The target is a DUF2283 domain-containing protein from the Bacteroidota/Chlorobiota group. Its site spans several strands and adjoining loops, mixing acidic side chains with hydrophobic patches.

Target sequence: MKFNYDKETDALYINFIDEPGVDSFEMAPDYIVDVDATGRVLGLEVLNVKKKFNFDSIIFNSLPVKDVQFVGQPI

Starting nanobody: QVQLAETGGGLVQPGGARTLSCAASESVSRLRFTGWYRQAPGKPRELVAEITFLGTITYGDSLKGRFTISRDNAANTVNLQMNNLAPEDTALYYCNAARGPRFRRLDYWGQGTQVTVSS

Structure prediction before any mutation:
Amino acid sequence: MKFNYDKETDALYINFIDEPGVDSFEMAPDYIVDVDATGRVLGLEVLNVKKKFNFDSIIFNSLPVKDVQFVGQPI
Amino acid sequence: QVQLAETGGGLVQPGGARTLSCAASESVSRLRFTGWYRQAPGKPRELVAEITFLGTITYGDSLKGRFTISRDNAANTVNLQMNNLAPEDTALYYCNAARGPRFRRLDYWGQGTQVTVSS
Repeated sequence: MKFNYDKETDALYINFIDEPGVDSFEMAPDYIVDVDATGRVLGLEVLNVKKKFNFDSIIFNSLPVKDVQFVGQPI
Repeated sequence: QVQLAETGGGLVQPGGARTLSCAASESVSRLRFTGWYRQAPGKPRELVAEITFLGTITYGDSLKGRFTISRDNAANTVNLQMNNLAPEDTALYYCNAARGPRFRRLDYWGQGTQVTVSS
């Protein structure tokens, strides 16, 4: 699972599956879902992130991950 | 596969105006990104204007409000109105459409239409 933040658009993308998909829809204001041809959810985009959430920290509670990586350069 | 066809290029005098049109083989209102890029000789391809399926518009930094993108859902076109053209605007203009999120988009490109600004 990958998290990608775009500073220029203030958008957070949560990527479940690395495929381009075939369709997108706004499931709620500022929440966009990408799907494949079978209706499988590939990812979720959240817009206007700084107004919605405080990203000073991220807390993982019982998340079963083996590794966490920070990729690319800090913005 | 999304097919894109540009029209409206040609020779224009400095200070002139021109509208580029891009026809798409799929509904432009359902493509996550549609827009225009340009490439001048010896330069990298650069964003001119982009419109999202939700109607959010982004312009390239160098255009200073001279260009306007619009989407015509009835004609299924994405149009670029260019005003006050200068020799620096001489380039091959490409229609673009994309699927997927911005950071890993699947892009489709037209063949390009040449705009040449000269006296």

Numbering runs sequentially along each chain, without an antibody scheme. Every structure and outcome here is computed; none is measured. Each round mutates the template, the best binder so far.

## Round 1: Positions 54 and 103

We need a binder at least as good as the template. Does Leu54Phe with Phe103Tyr clear that bar?

Result: No, predicted binding falls short. In the template, CDR2's Leu54 rests on target Glu26 and Ile32, and CDR3's Phe103 on target Asn4 and Tyr13. The variant has no reliable pose, leaving the cause open.

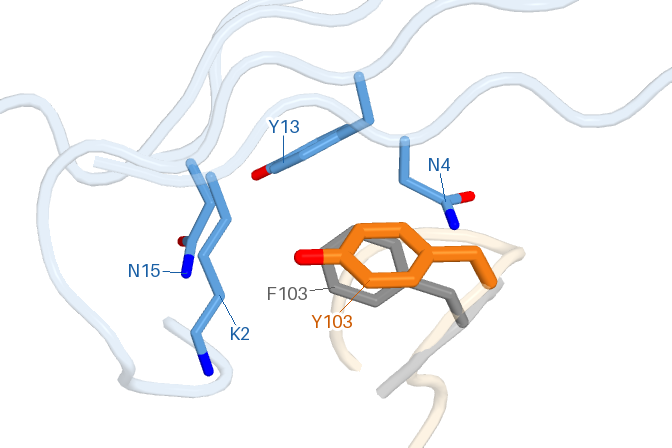
Phe103Tyr near target Asn4 and Tyr13, with the old side chain gray, the new orange and target residues blue. Here and below, any dashes link polar atoms that lie close in one sampled model; a bond that most other predictions lack is treated as absent in the text.

## Round 2: Positions 101 and 104

Is binding lost with Pro101Lys and Arg104Trp?

Result: No, the predicted gain is large. In CDR3, Pro101 packs against target Tyr13. Lysine keeps that contact, reaches target Asp34, and hydrogen-bonds to target Asn15 and the backbone of Ile17 and Glu19, bonds previously made by Arg104. Trp104 gives up arginine's salt bridge to target Asp18 and lies across Asp18, Glu19 and Pro20.

The pose shifts, and binder Arg30, Arg99 and Leu106 lose contacts. The pair plausibly divides the work, lysine satisfying polar groups while tryptophan covers the loop. Both enter the template.

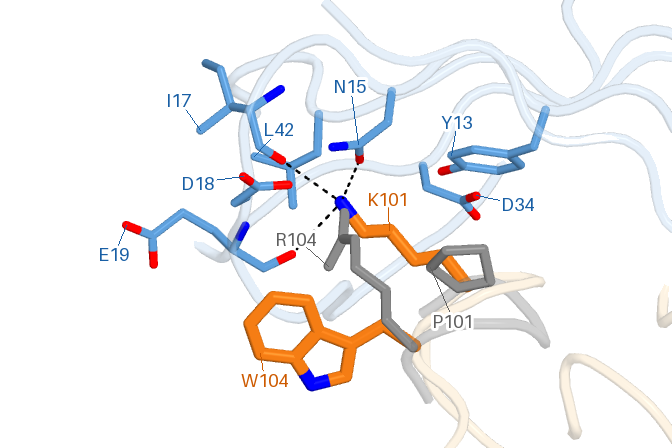
Pro101Lys and Arg104Trp with target Tyr13, Asn15, Asp18 and Glu19.

## Round 3: Positions 53 and 58

True or false: Phe53Leu with Thr58His would cost some binding.

Result: True, predicted binding drops. In CDR2, Phe53 covers target Ser24, Phe25 and Ile32, whereas leucine reaches only Ser24. His58 keeps threonine's contact with target Thr9 and hydrogen-bonds to the backbone of Glu8 and Thr9. Those bonds may not repay the lost aromatic packing.

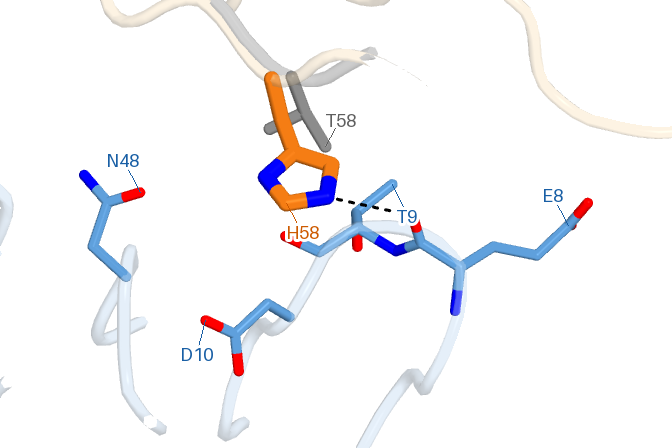
Thr58His beside target Glu8 and Thr9.

## Round 4: Positions 32 and 100

Do Arg32Glu and Gly100Ala cost us anything?

Result: Yes, a great deal of predicted binding. CDR1's Arg32 forms salt bridges with target Asp34 and Glu45, while CDR3's Gly100 grazes target Gly21, Ser24 and Asp34. No dependable pose emerges. Glutamate would face like charges, and alanine may crowd a close approach.

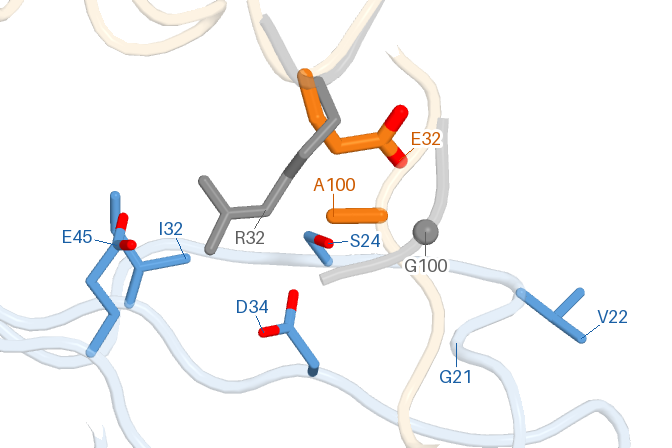
Arg32Glu and Gly100Ala laid onto the template's pose, near target Ser24, Asp34 and Glu45.

## Round 5: Positions 33 and 103

Do Phe33Leu and Phe103Val disrupt association?

Result: Yes, severely in the model. CDR1's Phe33 only brushes target Glu45, but Phe103 now spreads over target Asn4, Tyr5, Asp6 and Tyr13. The variant's placement is uncertain. Valine may be too small for that surface, or Phe33 may support the binder's own loops.

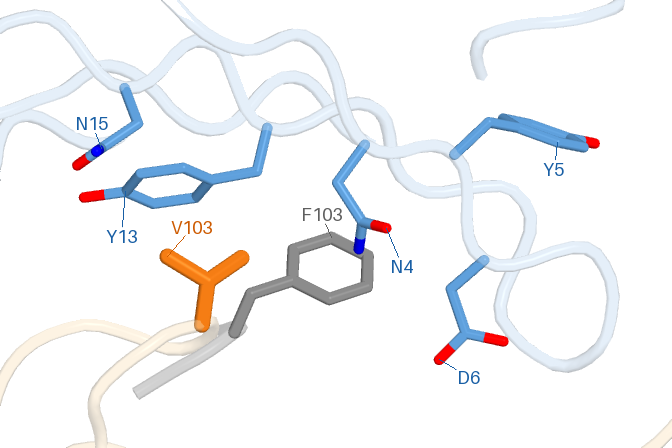
Phe103Val near target Asn4, Tyr5, Asp6 and Tyr13.

## Round 6: Positions 50 and 101

Does Glu50Leu with Lys101Arg at least match the template?

Result: No, it is predicted to fall far short, with no trustworthy pose. CDR2's Glu50 scarcely meets target Thr9. Arginine preserves Lys101's charge, but its broader tip may not fit among target Asn15, Ile17 and Glu19. Either mutation could be responsible.

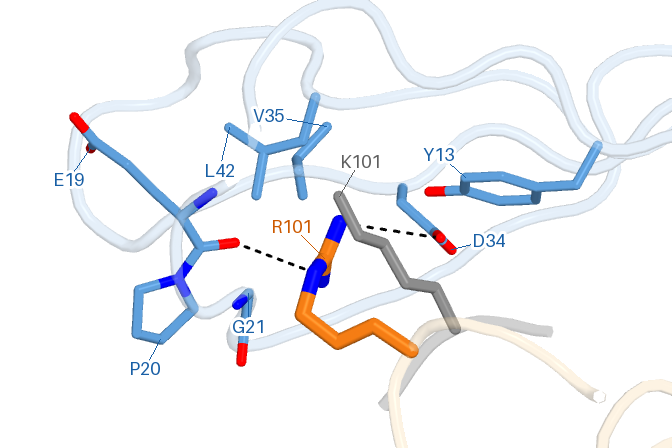
Lys101Arg near target Tyr13, Glu19 and Asp34.

## Round 7: Position 106

Is binding lost with Leu106Asp?

Result: No, predicted binding is about the same. Neither side chain at this CDR3 position holds a lasting target contact, which probably explains the tolerance. The template keeps leucine.

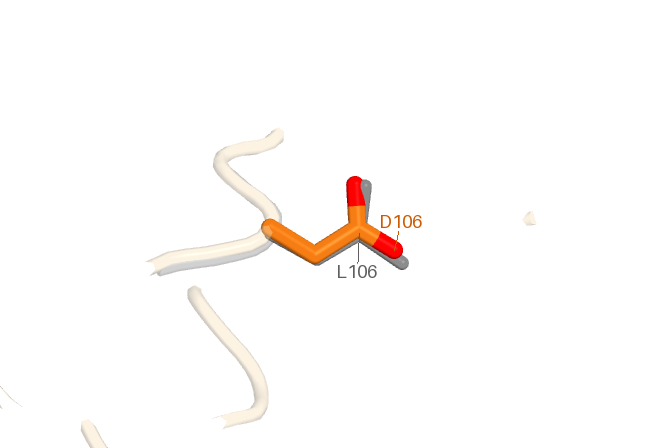
Leu106Asp, with no target residue near enough to draw.

## Round 8: Positions 100 and 102

True or false: Gly100Ser with Arg102Ser would cost some binding.

Result: True, and the predicted loss is large. CDR3's Arg102 hydrogen-bonds to target Thr9, packs against Tyr13 and pairs with Glu45. Serine lacks that reach and charge, and at position 100 it adds bulk. Without a credible pose, both explanations remain possible.

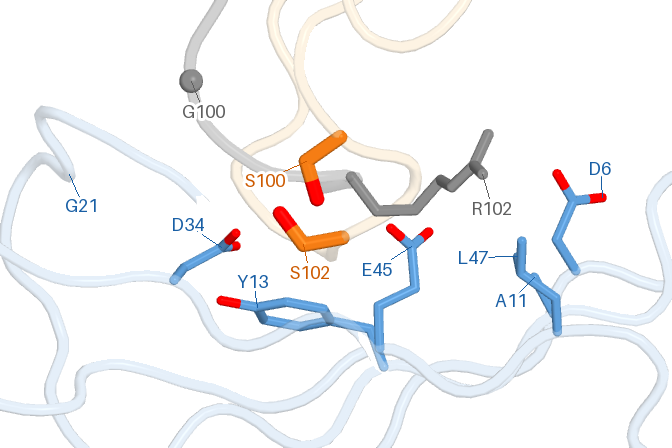
Gly100Ser and Arg102Ser near target Tyr13, Asp34 and Glu45.

## Round 9: Positions 32 and 53

Do Arg32Tyr and Phe53Tyr cost us anything?

Result: Yes, modelled binding falls sharply, and the pose is unresolved. Tyrosine cannot replace Arg32's salt bridges to target Asp34 and Glu45. At position 53, its hydroxyl may sit poorly beside target Phe25 and Ile32.

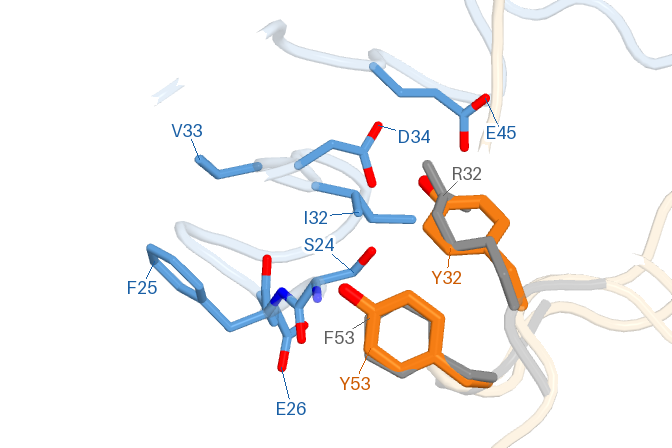
Arg32Tyr and Phe53Tyr overlaid on the template's pose, near target Phe25, Ile32, Asp34 and Glu45.

## Round 10: Position 54

Does Leu54Ile disrupt association?

Result: No, predicted association improves. Isoleucine meets the same target residues, Glu26 and Ile32, while nearby binder Thr56 gains a hydrogen bond to target Asp30. Branching closer to the backbone may seat CDR2 better. Ile54 joins the template.

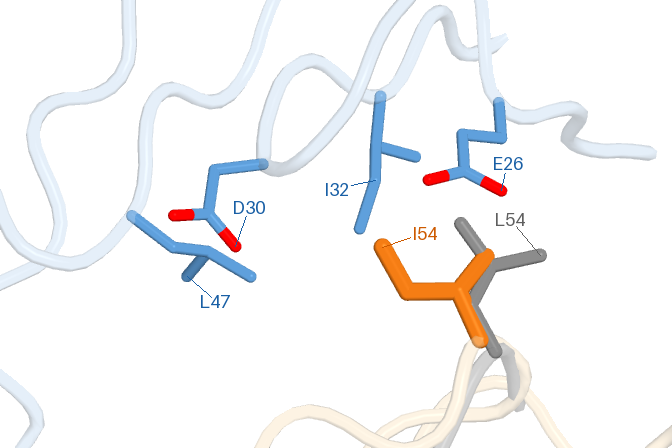
Leu54Ile with target Glu26, Asp30 and Ile32.

## Round 11: Positions 53 and 100

Does Phe53Arg with Gly100Ala equal the template or better it?

Result: No, predicted binding is far weaker, and no convincing pose appears. Arginine puts a charge where Phe53 covers target Phe25 and Ile32. Alanine again replaces Gly100, so we cannot apportion the loss.

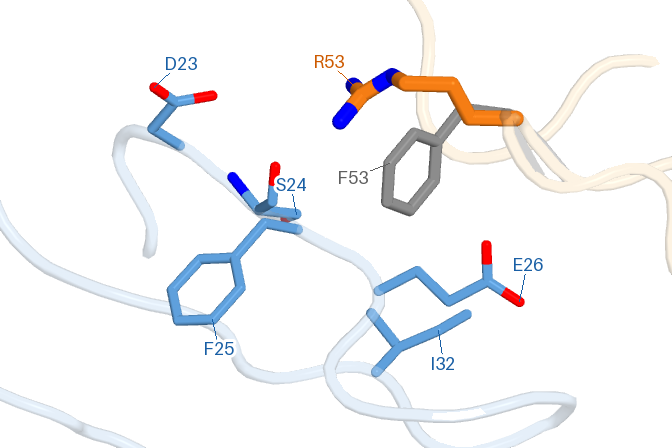
Phe53Arg placed on the template's pose, near target Ser24, Phe25 and Ile32.

## Round 12: Positions 103 and 104

Is binding lost with Phe103Trp and Trp104Lys?

Result: Yes, computed binding declines steeply. Trp103 retains phenylalanine's target partners, but Lys104 only skims target Asp18 and Glu19 and leaves Pro20. Binder Arg32 and Arg102 also lose some packing. Neither mutation is isolated, but this acidic loop seems to reward a broad ring over a positive charge.

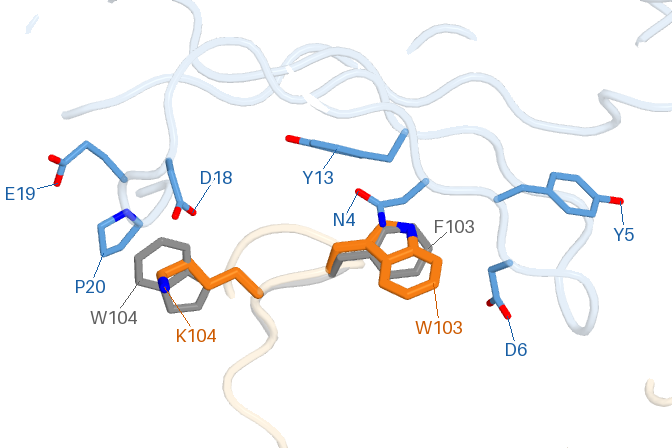
Phe103Trp and Trp104Lys with target Tyr13, Asp18, Glu19 and Pro20.

## Round 13: Positions 50 and 58

True or false: Glu50Tyr with Thr58Gln would cost some binding.

Result: True, much of it in the prediction. Thr58 packs on target Thr9 and hydrogen-bonds to its backbone, while Glu50 hardly reaches it. Larger side chains might crowd that loop, but with no settled pose, the contacts cannot explain the loss.

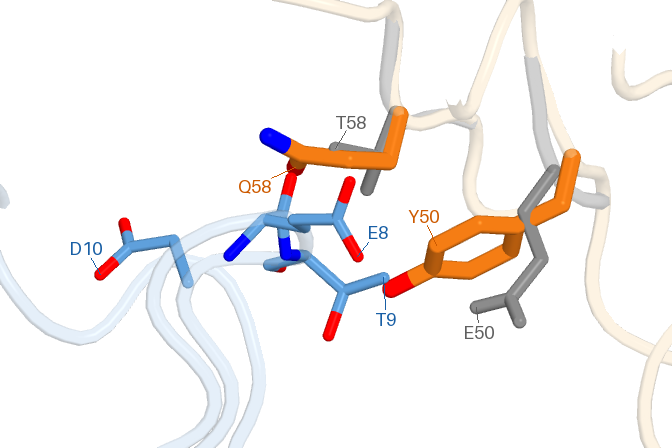
Glu50Tyr and Thr58Gln superposed on the template's pose, near target Glu8, Thr9 and Asp10.

## Round 14: Position 101

Does Lys101Pro cost us anything?

Result: Yes, predicted binding drops heavily. Proline still touches target Tyr13 and Asp34, but loses Gly21, Leu42 and the hydrogen bonds to Asn15, Ile17 and Glu19. This lone reversal shows that lysine matters alongside Trp104, probably through its reach and hydrogen-bonding tip.

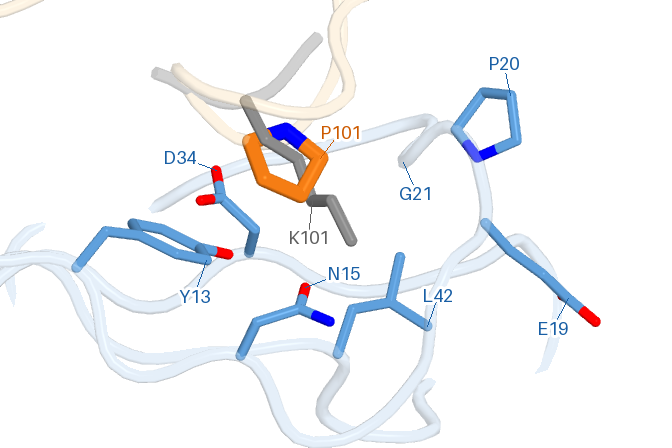
Lys101Pro with target Tyr13, Asn15, Glu19 and Asp34.

## Round 15: Positions 54 and 103

Do Ile54Val and Phe103Tyr disrupt association?

Result: No, the model favors association more. Val54 still packs against target Glu26 and Ile32, while Tyr103 keeps target Asn4 and Tyr13 but leaves Tyr5 and Asp6. Binder Arg30 regains its salt bridge to target Asp23, although Thr56 loses its hydrogen bond and framework Asp61 approaches the like-charged target Glu8.

These trades do not clearly explain the gain, and neither mutation earns sole credit. Both are carried forward, although Tyr103 also belonged to round 1's weaker-ranked pair.

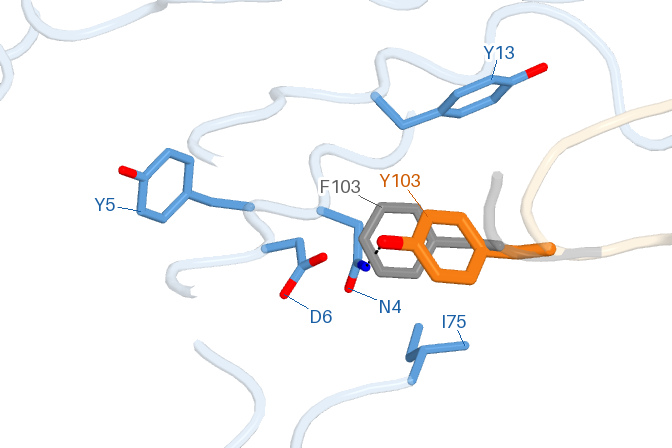
Phe103Tyr near target Asn4, Tyr5, Asp6 and Tyr13.

## Round 16: Position 54

Does Val54Ala bind at least as well as the template?

Result: No, it is predicted to fall short. Alanine touches target Ile32 but loses Glu26, and binder Gly100 loses a backbone hydrogen bond to target Ser24. A methyl group is probably too small here, so valine stays.

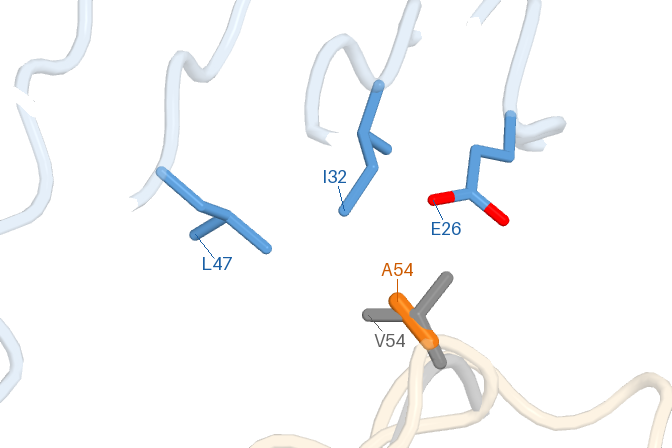
Val54Ala with target Glu26 and Ile32.

## What the target wants

The best design comes from round 15 and carries Leu54Val, Pro101Lys, Phe103Tyr and Arg104Trp. It is predicted to bind far better than the starting nanobody, with moderate confidence in the interface.

Final sequence: QVQLAETGGGLVQPGGARTLSCAASESVSRLRFTGWYRQAPGKPRELVAEITFVGTITYGDSLKGRFTISRDNAANTVNLQMNNLAPEDTALYYCNAARGKRYWRLDYWGQGTQVTVSS

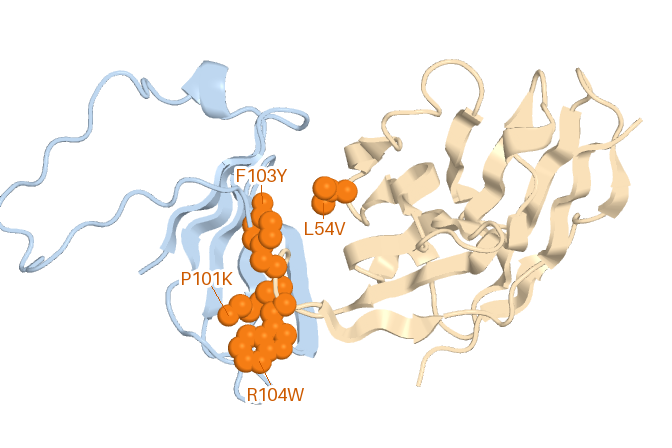
The final complex, target pale blue and binder pale orange, with side chains that differ from the start as orange spheres.

The predictions most clearly favor lysine at binder position 101, reaching target Asn15 and the neighboring backbone, and a medium, beta-branched side chain at 54 against target Glu26 and Ile32. Proline at 101 and alanine at 54 each lower predicted binding on their own.

On evidence from paired mutations, they also favor keeping Arg32 and Arg102 opposite the target's acidic strand residues, and three aromatic side chains: Phe53 over target Phe25 and Ile32, tyrosine or phenylalanine at 103 against target Tyr13, and Trp104 across target Asp18 to Pro20. Binder position 106 tolerates aspartate, but the predictions advise against removing those arginines or rings, enlarging Gly100, or replacing Glu50 and Thr58.